# Reading an antibody interface on CutA

The target is the cation tolerance protein CutA from the Parcubacteria group: MVLIYTTCRDTKEAVNLGTMILKERLASCVNLWPIQTIYHGKNEGELKNELEAVLMIKTMETKIADIEELISKHHSYAIPYIGAIDIRRFNRSYREWMTTVIKQ

The starting binder is an antibody Fv, with heavy and light variable domains: VH: EVKLLESGGGLVKPGGSLKLSCTASGILLSGIIVSWVRQIPEKRLEWVASISIRGKTYYPDSVAGRFTISRDNVRNILYLQMSSLRSEDTALYYCARAPRFDYWGQGTLVTVSS VL: DIVMTQAAFSNPVTLGTSASISCRSTKSILSSSGIDFLYWYLQKPGQSPQLLIYQTDMRASGVPNRFSSSGSGTDFTLRISRVEAEDVGVYYCAQETNNLHTFGGGTKLEIK

This is the structural model for those sequences.
């Protein structure tokens, strides 16, 4: 079982991507929240500071490739990062629910 | 910074063949859906090919069977192999990131005339 | 098989007033995800097309908020409030359904 996360330019993008993922039955649930991001700019020594949103996706390992393709298709960034975090396990009742909503 | 640069356009006789290239920097073609879109001078835009992240290809009926999109992920180059060219294929050919077409090259001109 | 239709010219507008550009499809473009994958582009003379709006109502980065878009299914509208001289050009709509794309014929914005 995995959490997949990516960052979006704002919460509206995170909602749109999350909605697409859920409507395709690729995940059980998404969480999203605003963040502040600091990263290297183009110029030497430049640091940029921008508001973004996290999209966190609760799913199965077998759906990673399909979710990566969907995010990459619709993401506003040229190079979005998409990370998968292994979850040792979800609690039993949540795992059982996940299997009823995620497609085979 | 994302940059797309098309090349390989030129004058070709009807029935001939031509291969276009698009060199990308600032983005990996293997991680996106990338397309060829053409513009008939002074007029409309027409999508003519896409290749998906997993390598599936898509074409409209107007060019299906005559055009082949491909990419070289090592060199980061997109190709369009055109065959059985017709006068109506005369256009400026762009490469662009699909589906929103937020990055475009400058285009390479293909002229099909006798 | 999905045709996008636009008028070739907008109604002429005075600088500082609003303009509207219509786009219609021959079939509903509502996706299985519940989102219309409709796009608006501006092409200024001598330039490549420039994305303005994606997914019907999302403004592309750097696009002023005086550009907005609405619609669903088959009928879509781009609105430009307070039209400026730099807004002159041809406006295209486009759709994507199942990785197939079609563009409208373009609408030239005219200023009185």
């Amino acid at each position: 079982m995995v959490l997949i996360y990516t960052t979006c330019r704002d919460t509206k993008e995170a909602v749109n991507l999350g909605t697409m993922i859920l409507k395709e039955r690729l995940a059980s649930c998404v969480n999203l929240w605003p963040i502040q991001t600091i990263y290297h700019g183009k110029n030497e020594g430049e640091l940029k500071n921008e508001l973004e949103a996290v999209l966190m996706i609760k799913t199965m390992e077998t759906k990673i490739a399909d979710i990566e393709e969907l995010i990459s298709k619709h993401h506003s960034y040229a190079i979005p990062y998409i990370g998968a975090i292994d979850i040792r396990r979800f609690n039993r009742s949540y795992r059982e629910w996940m299997t009823t909503v995620i497609k085979q | 910074e994302v940059k797309l640069l098309e090349s390989g356009g030129g004058l070709v006789k009807p029935g001939g063949s031509l291969k276009l290239s698009c060199t990308a920097s600032g983005i990996l073609l293997s991680g996106i859906i990338v397309s060829w879109v053409r513009q008939i001078p002074e007029k409309r835009l027409e999508w003519v090919a896409s290749i998906s992240i997993r390598g599936k290809t898509y074409y409209p009926d107007s060019v299906a069977g005559r055009f082949t999109i491909s990419r070289d992920n090592v060199r980061n180059i997109l190709y369009l192999q055109m065959s059985s060219l017709r006068s109506e294929d005369t256009a400026l050919y762009y490469c662009a990131r699909a589906p929103r077409f937020d990055y475009w090259g400058q285009g390479t001109l293909v002229t099909v005339s006798s | 098989d999905i045709v996008m239709t636009q008028a070739a010219f907008s109604n002429p507008v005075t600088l500082g007033t609003s303009a509207s550009i219509s786009c219609r499809s021959t079939k509903s473009i509502l996706s299985s995800s519940g989102i219309d994958f409709l796009y608006w582009y501006l092409q200024k003379p001598g330039q490549s097309p420039q994305l303005l709006i994606y997914q019907t109502d999302m403004r592309a980065s750097g696009v002023p908020n005086r550009f907005s878009s609405s619609g669903s299914g088959t009928d879509f509208t781009l609105r430009i409030s307070r039209v400026e001289a730099e807004d002159v050009g041809v406006y295209y709509c486009a759709q994507e359904t199942n990785n197939l794309h079609t563009f409208g014929g373009g609408t030239k914005l005219e200023i009185k």

The site spans two helical stretches of the target, around Lys12 to Met20 and Ala65 to His74, and loops containing Arg9 and His75 to Ala78. Numbering runs sequentially along each chain rather than following an antibody scheme. Every structure and outcome here is computed rather than measured, so each statement about binding is a prediction. Each trial alters the baseline, the best design so far.

## 1. Light-chain Asp57

Does glutamate in place of light-chain Asp57 help or harm predicted binding? Neither, really. Aspartate in CDR-L2 forms a salt bridge with target Lys12, which the longer glutamate only grazes. Light-chain Ile35 meanwhile gains contact with target Asn16, perhaps compensating. Aspartate stays.

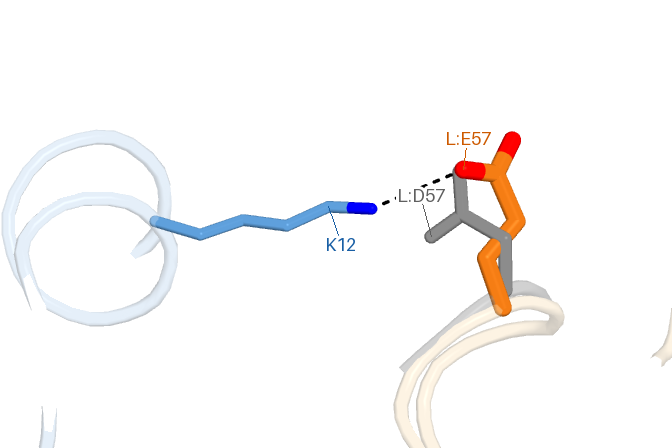
Glutamate in place of light-chain Asp57 near target Lys12, with the old side chain gray, the new one orange and the target blue. These views use one predicted model apiece and draw its polar contacts as dashes; the text follows the consensus of the predictions, so the two can differ.

## 2. Light-chain Glu96

Is valine in place of light-chain Glu96 favourable or unfavourable for modelled binding? Strongly unfavourable. This CDR-L3 glutamate forms a salt bridge with target Lys73, which valine cannot do. The variant has no reliable pose, so lost charge pairing is only a plausible cause. Glutamate stays.

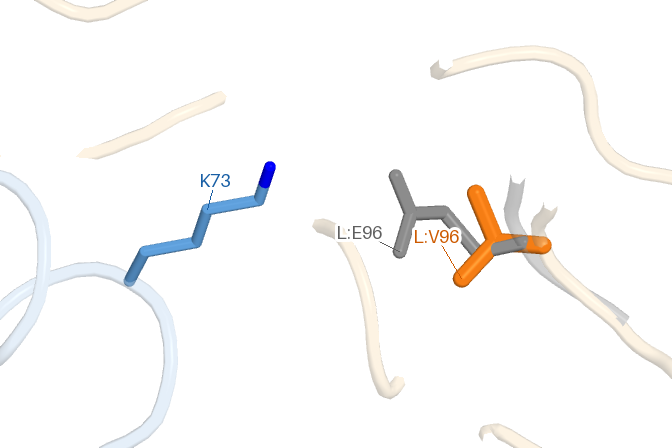
Valine in place of light-chain Glu96, with target Lys73.

## 3. Heavy-chain Ile33

Does phenylalanine in place of heavy-chain Ile33 push predicted affinity up or down? Up. Isoleucine in CDR-H1 rests against target Lys73, while the ring reaches both Lys73 and Glu69, probably covering more of their nonpolar stems. Elsewhere, light-chain Ile35 gains target Asn16 and heavy-chain Arg54 loses target Ala65. Phe33 joins the baseline.

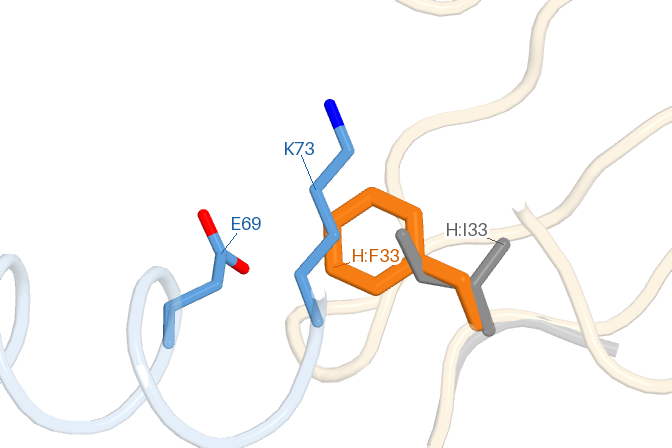
Phenylalanine in place of heavy-chain Ile33, with target Glu69 and Lys73.

## 4. Light-chain Ser61

Is tryptophan in place of light-chain Ser61 expected to help or harm binding? Neither. Both residues merely brush target Arg9 from CDR-L2, so the extra bulk apparently finds nothing to settle against. The baseline stands.

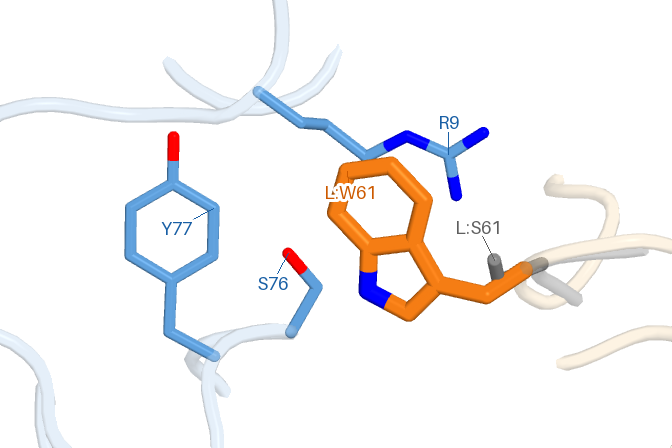
Tryptophan in place of light-chain Ser61, with target Arg9, Ser76 and Tyr77.

## 5. Heavy-chain Arg100

Does phenylalanine in place of heavy-chain Arg100 look favourable or unfavourable for predicted binding? Favourable. The CDR-H3 arginine hydrogen-bonds to the backbone of target His74, whereas phenylalanine lies against His74, His75 and Ser76. Heavy-chain Ile27 gains target Ile79, and heavy-chain Arg97 gains Ala78 while losing its bond to the Tyr77 backbone. Broader packing seems to outweigh the lost hydrogen bonds, and Phe100 is kept.

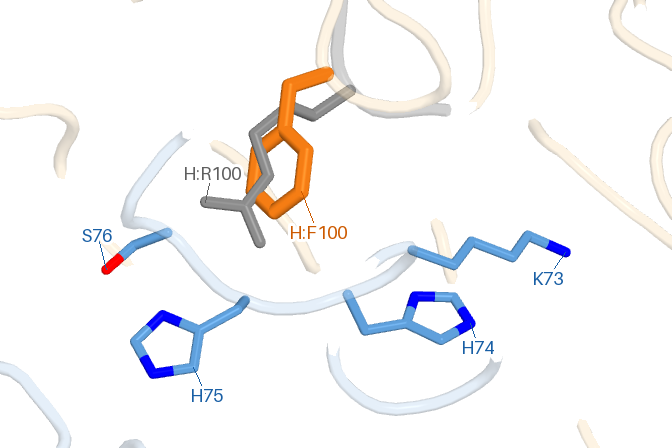
Phenylalanine in place of heavy-chain Arg100, with target Lys73 through Ser76.

## 6. Light-chain Ser33

Does tryptophan in place of light-chain Ser33 move computed affinity up or down? Neither direction, it seems. The CDR-L1 serine touches target Thr19, Met20 and Lys23. Tryptophan touches Met20, Glu24 and His74 and hydrogen-bonds to Glu24, apparently an even trade. Serine remains in the baseline.

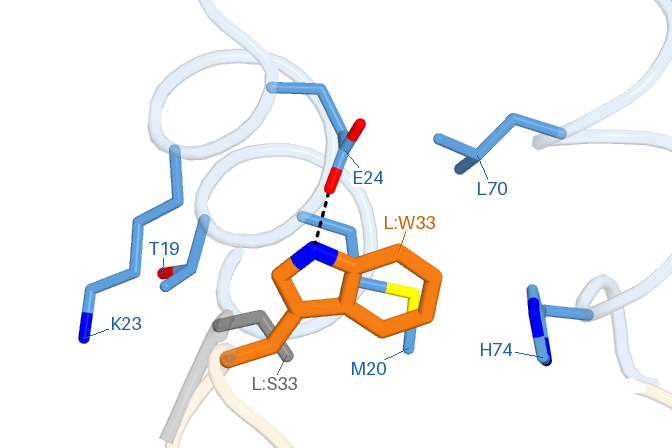
Tryptophan in place of light-chain Ser33, with target Thr19, Met20, Lys23, Glu24 and His74.

## 7. Light-chain Arg59

Would leucine in place of light-chain Arg59 help or harm modelled binding? Neither, really. This CDR-L2 residue bonds to target Arg9 through its backbone, which leucine does equally well. That probably explains why the side chain matters little. The baseline is unchanged.

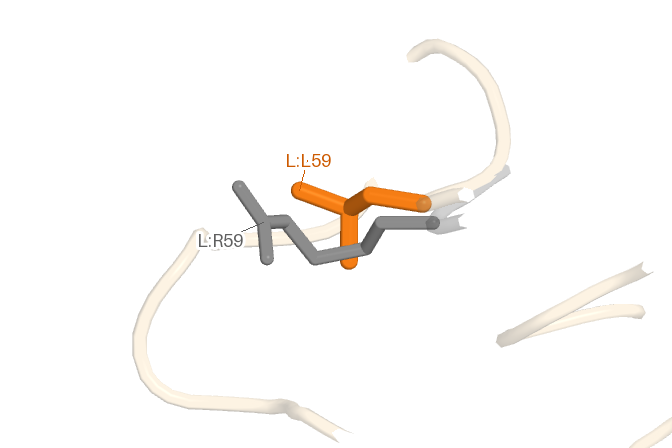
Leucine in place of light-chain Arg59, with no target residue near enough to draw.

## 8. Light-chain Asn98

Is lysine in place of light-chain Asn98 favourable or unfavourable? Neither; predicted binding looks unchanged. Neither residue makes lasting contact with the target from this CDR-L3 position, so the added charge seems to have no partner. Asparagine stays.

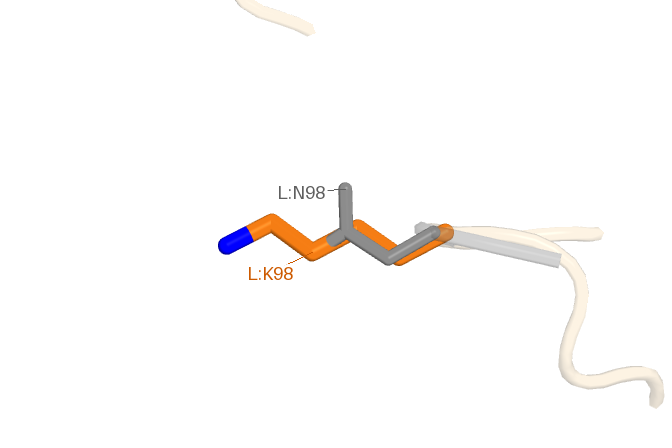
Lysine in place of light-chain Asn98, with no target residue close enough to show.

## 9. Light-chain Glu96

Does glutamine in place of light-chain Glu96 send predicted affinity up or down? Down. The salt bridge to target Lys73 gives way to glancing contact with Lys73 and His74, and heavy-chain Arg54 loses its backbone hydrogen bond to target Glu69. Glutamine keeps glutamate's approximate shape, which points to charge as the missing ingredient. Glutamate is retained.

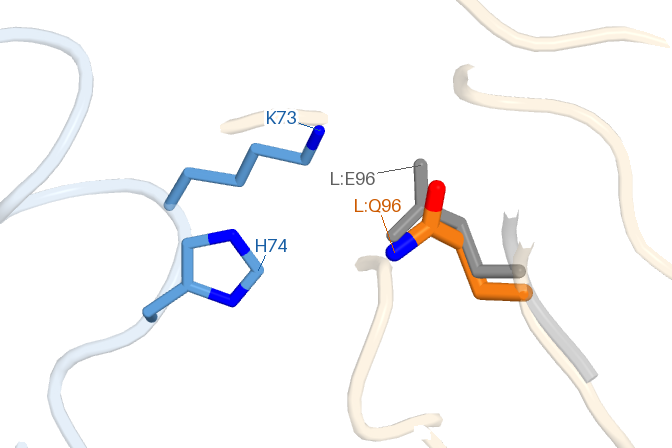
Glutamine in place of light-chain Glu96, with target Lys73 and His74.

## 10. Heavy-chain Ala98 and light-chain Ser33

Do serine in place of heavy-chain Ala98 and tryptophan in place of light-chain Ser33 help or harm predicted binding? Together, neither. In CDR-H3, serine only skims target Lys73, as alanine does. Tryptophan again gives up target Thr19 for His74 and a hydrogen bond to Glu24, this time keeping Lys23 alongside Met20. Neither substitution is carried forward.

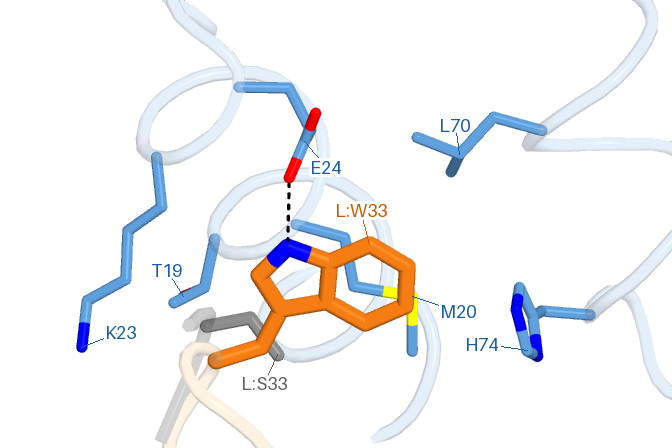
Tryptophan in place of light-chain Ser33, with target Met20, Lys23, Glu24 and His74.

## 11. Heavy-chain Leu28

Is proline in place of heavy-chain Leu28 favourable or unfavourable for computed binding? It looks neutral. The CDR-H1 leucine has no consistent target contact, while proline rests on target Ile79. The contacts do not explain why this brings no gain. Leucine stays.

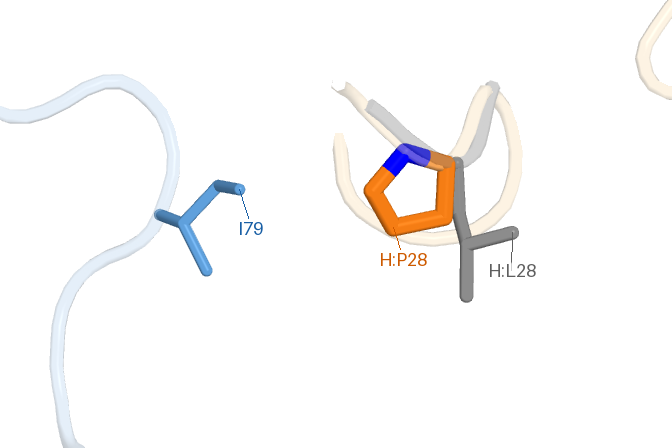
Proline in place of heavy-chain Leu28, with target Ile79.

## 12. Light-chain Ser33 and Ile35

Do tryptophan in place of light-chain Ser33 and asparagine in place of light-chain Ile35 push predicted affinity up or down? Up. Tryptophan now keeps serine's contacts with target Thr19, Met20 and Lys23 and adds Asn16. Ile35 lies against Asn16 and Met20, but its replacement scarcely reaches Asn16.

Perhaps withdrawing isoleucine makes room for the ring along this helix. Tryptophan alone looks neutral and asparagine is untested alone, so we cannot tell whether the gain needs both. The pair enters the baseline.

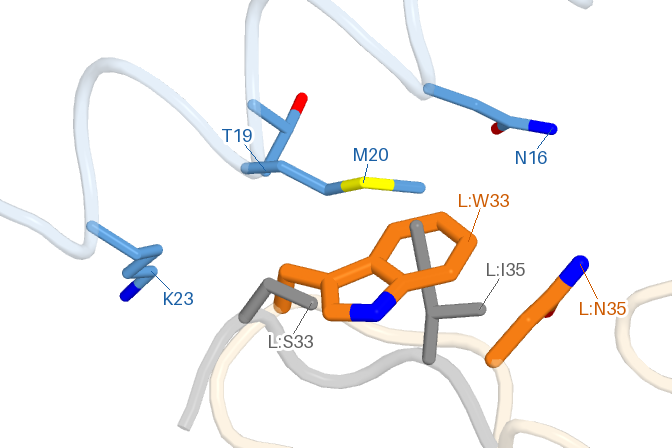
Tryptophan in place of light-chain Ser33 and asparagine in place of light-chain Ile35, with target Asn16, Thr19, Met20 and Lys23.

## 13. Light-chain Glu96

On this baseline, does glutamine in place of light-chain Glu96 help or harm predicted binding? It harms it greatly. Again, faint contact with target Lys73 and His74 replaces the salt bridge, reinforcing the case for a negative charge here. The contacts do not show why the penalty is larger now. Glutamate stays.

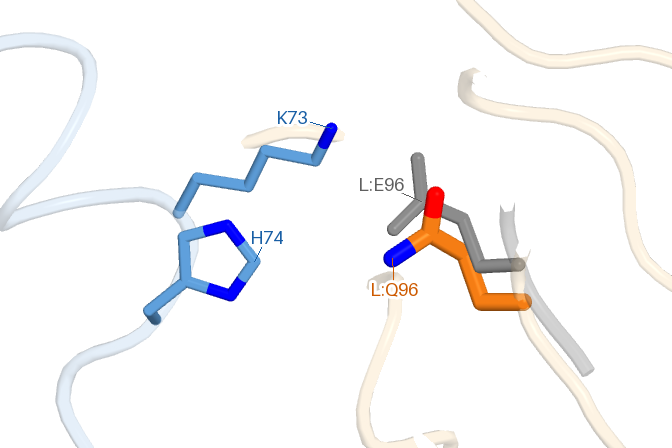
Glutamine in place of light-chain Glu96, beside target Lys73 and His74.

## 14. Light-chain Tyr54

Is leucine in place of light-chain Tyr54 favourable or unfavourable for modelled binding? Unfavourable. This framework tyrosine hydrogen-bonds to target Arg9, while leucine, shorter and without a hydroxyl, makes no stable contact. Other contacts shift too: light-chain Met58 moves from target Lys12 to Arg9, and heavy-chain Ile27 loses target Ile79. Tyrosine may help position the binder, and it is kept.

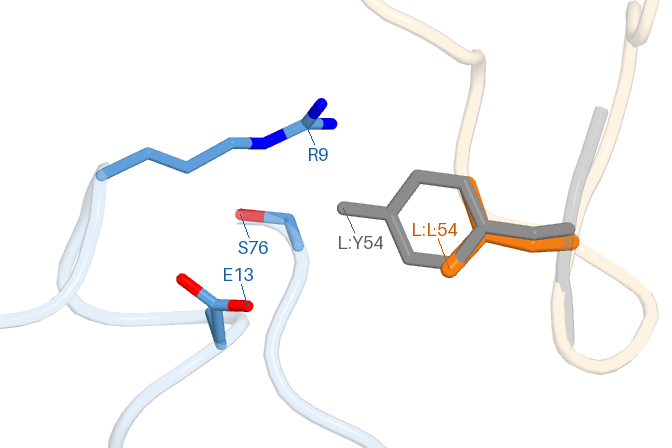
Leucine in place of light-chain Tyr54, with target Arg9, Glu13 and Ser76.

## 15. Heavy-chain Phe100

Does asparagine in place of heavy-chain Phe100 drive expected affinity up or down? Far down. Packing across target His74, His75 and Ser76 shrinks to a slight touch on His74. Heavy-chain Arg97 loses target Ala78 and its bond to the His75 backbone, and heavy-chain Ile27 loses Ile79. The ring probably steadies this whole patch in a way a small amide cannot. Phenylalanine remains.

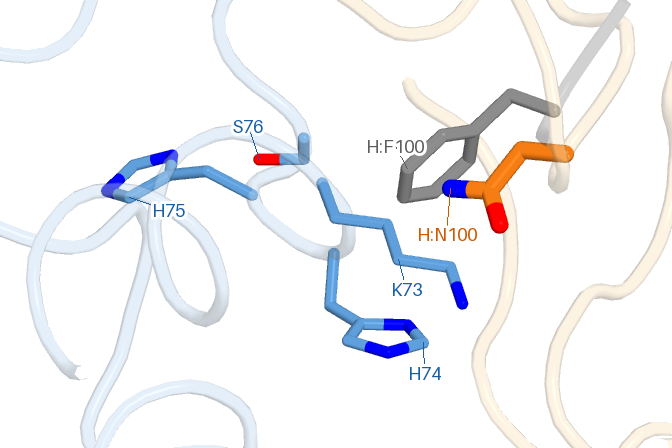
Asparagine in place of heavy-chain Phe100, with target Lys73 through Ser76.

## 16. Light-chain Gln55

Does glutamate in place of light-chain Gln55 help or harm computed binding? It harms it severely. The CDR-L2 glutamine only lightly touches target Asn16, Met20 and His74, and the variant yields no dependable pose. An unpaired charge may be costly to bury here, though the contacts cannot establish that. Glutamine stays.

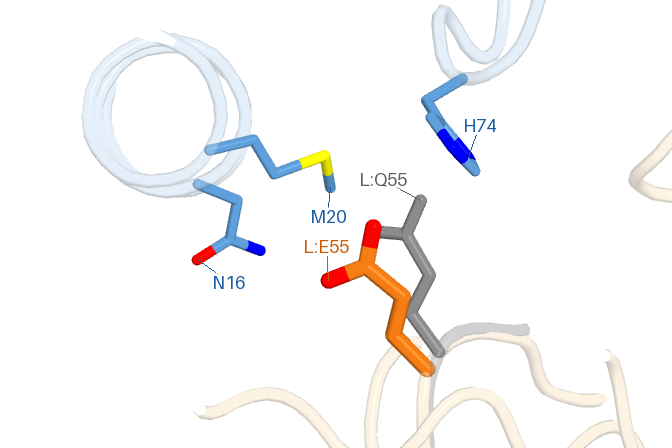
Glutamate in place of light-chain Gln55, laid onto the baseline's pose, with target Asn16, Met20 and His74.

## 17. Heavy-chain Gly26 and light-chain Asp57

Are threonine in place of heavy-chain Gly26 and isoleucine in place of light-chain Asp57 favourable or unfavourable for predicted binding? Unfavourable. In CDR-H1, threonine just grazes target Ile79, as glycine does, while isoleucine forfeits the salt bridge to target Lys12. Glutamate also loses that bridge without penalty, so its loss is an incomplete explanation, and either substitution could be responsible. Neither is kept.

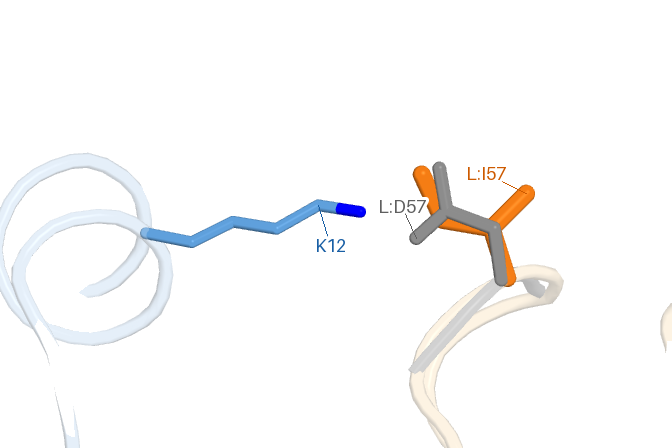
Isoleucine in place of light-chain Asp57, with target Lys12.

## What the target wants

The best design overall comes from trial 12 and carries heavy-chain Phe33 and Phe100 with light-chain Trp33 and Asn35. It is predicted to bind far better than the start, through a confidently modelled interface.

Its sequence is: VH: EVKLLESGGGLVKPGGSLKLSCTASGILLSGIFVSWVRQIPEKRLEWVASISIRGKTYYPDSVAGRFTISRDNVRNILYLQMSSLRSEDTALYYCARAPFFDYWGQGTLVTVSS VL: DIVMTQAAFSNPVTLGTSASISCRSTKSILSSWGNDFLYWYLQKPGQSPQLLIYQTDMRASGVPNRFSSSGSGTDFTLRISRVEAEDVGVYYCAQETNNLHTFGGGTKLEIK

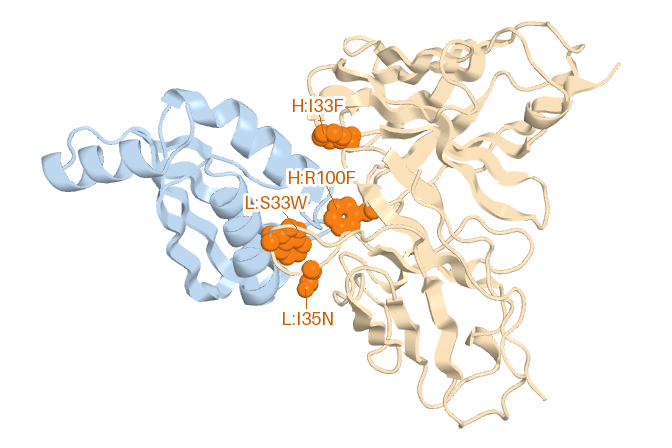
The whole final complex, with the target pale blue, the binder pale orange and side chains that differ from the start as orange spheres.

The predictions favour aromatic rings at heavy-chain 33, against target Glu69 and Lys73, and at heavy-chain 100, across His74 to Ser76. They also favour light-chain Trp33 along the target's Asn16 to Lys23 helix when Asn35 accompanies it.

Among polar contacts, they most clearly favour a negative charge at light-chain 96 for target Lys73, along with light-chain Tyr54 for Arg9. The modelled salt bridges from heavy-chain Arg54 to target Asp66 and Glu69 persist, although no trial tests them directly.

They argue against removing the charge at light-chain 96, introducing an acid at light-chain 55, or putting a small polar side chain at heavy-chain 100. The substitutions tried at light-chain 59, 61 and 98, where side chains scarcely engage the target, offer no predicted gain.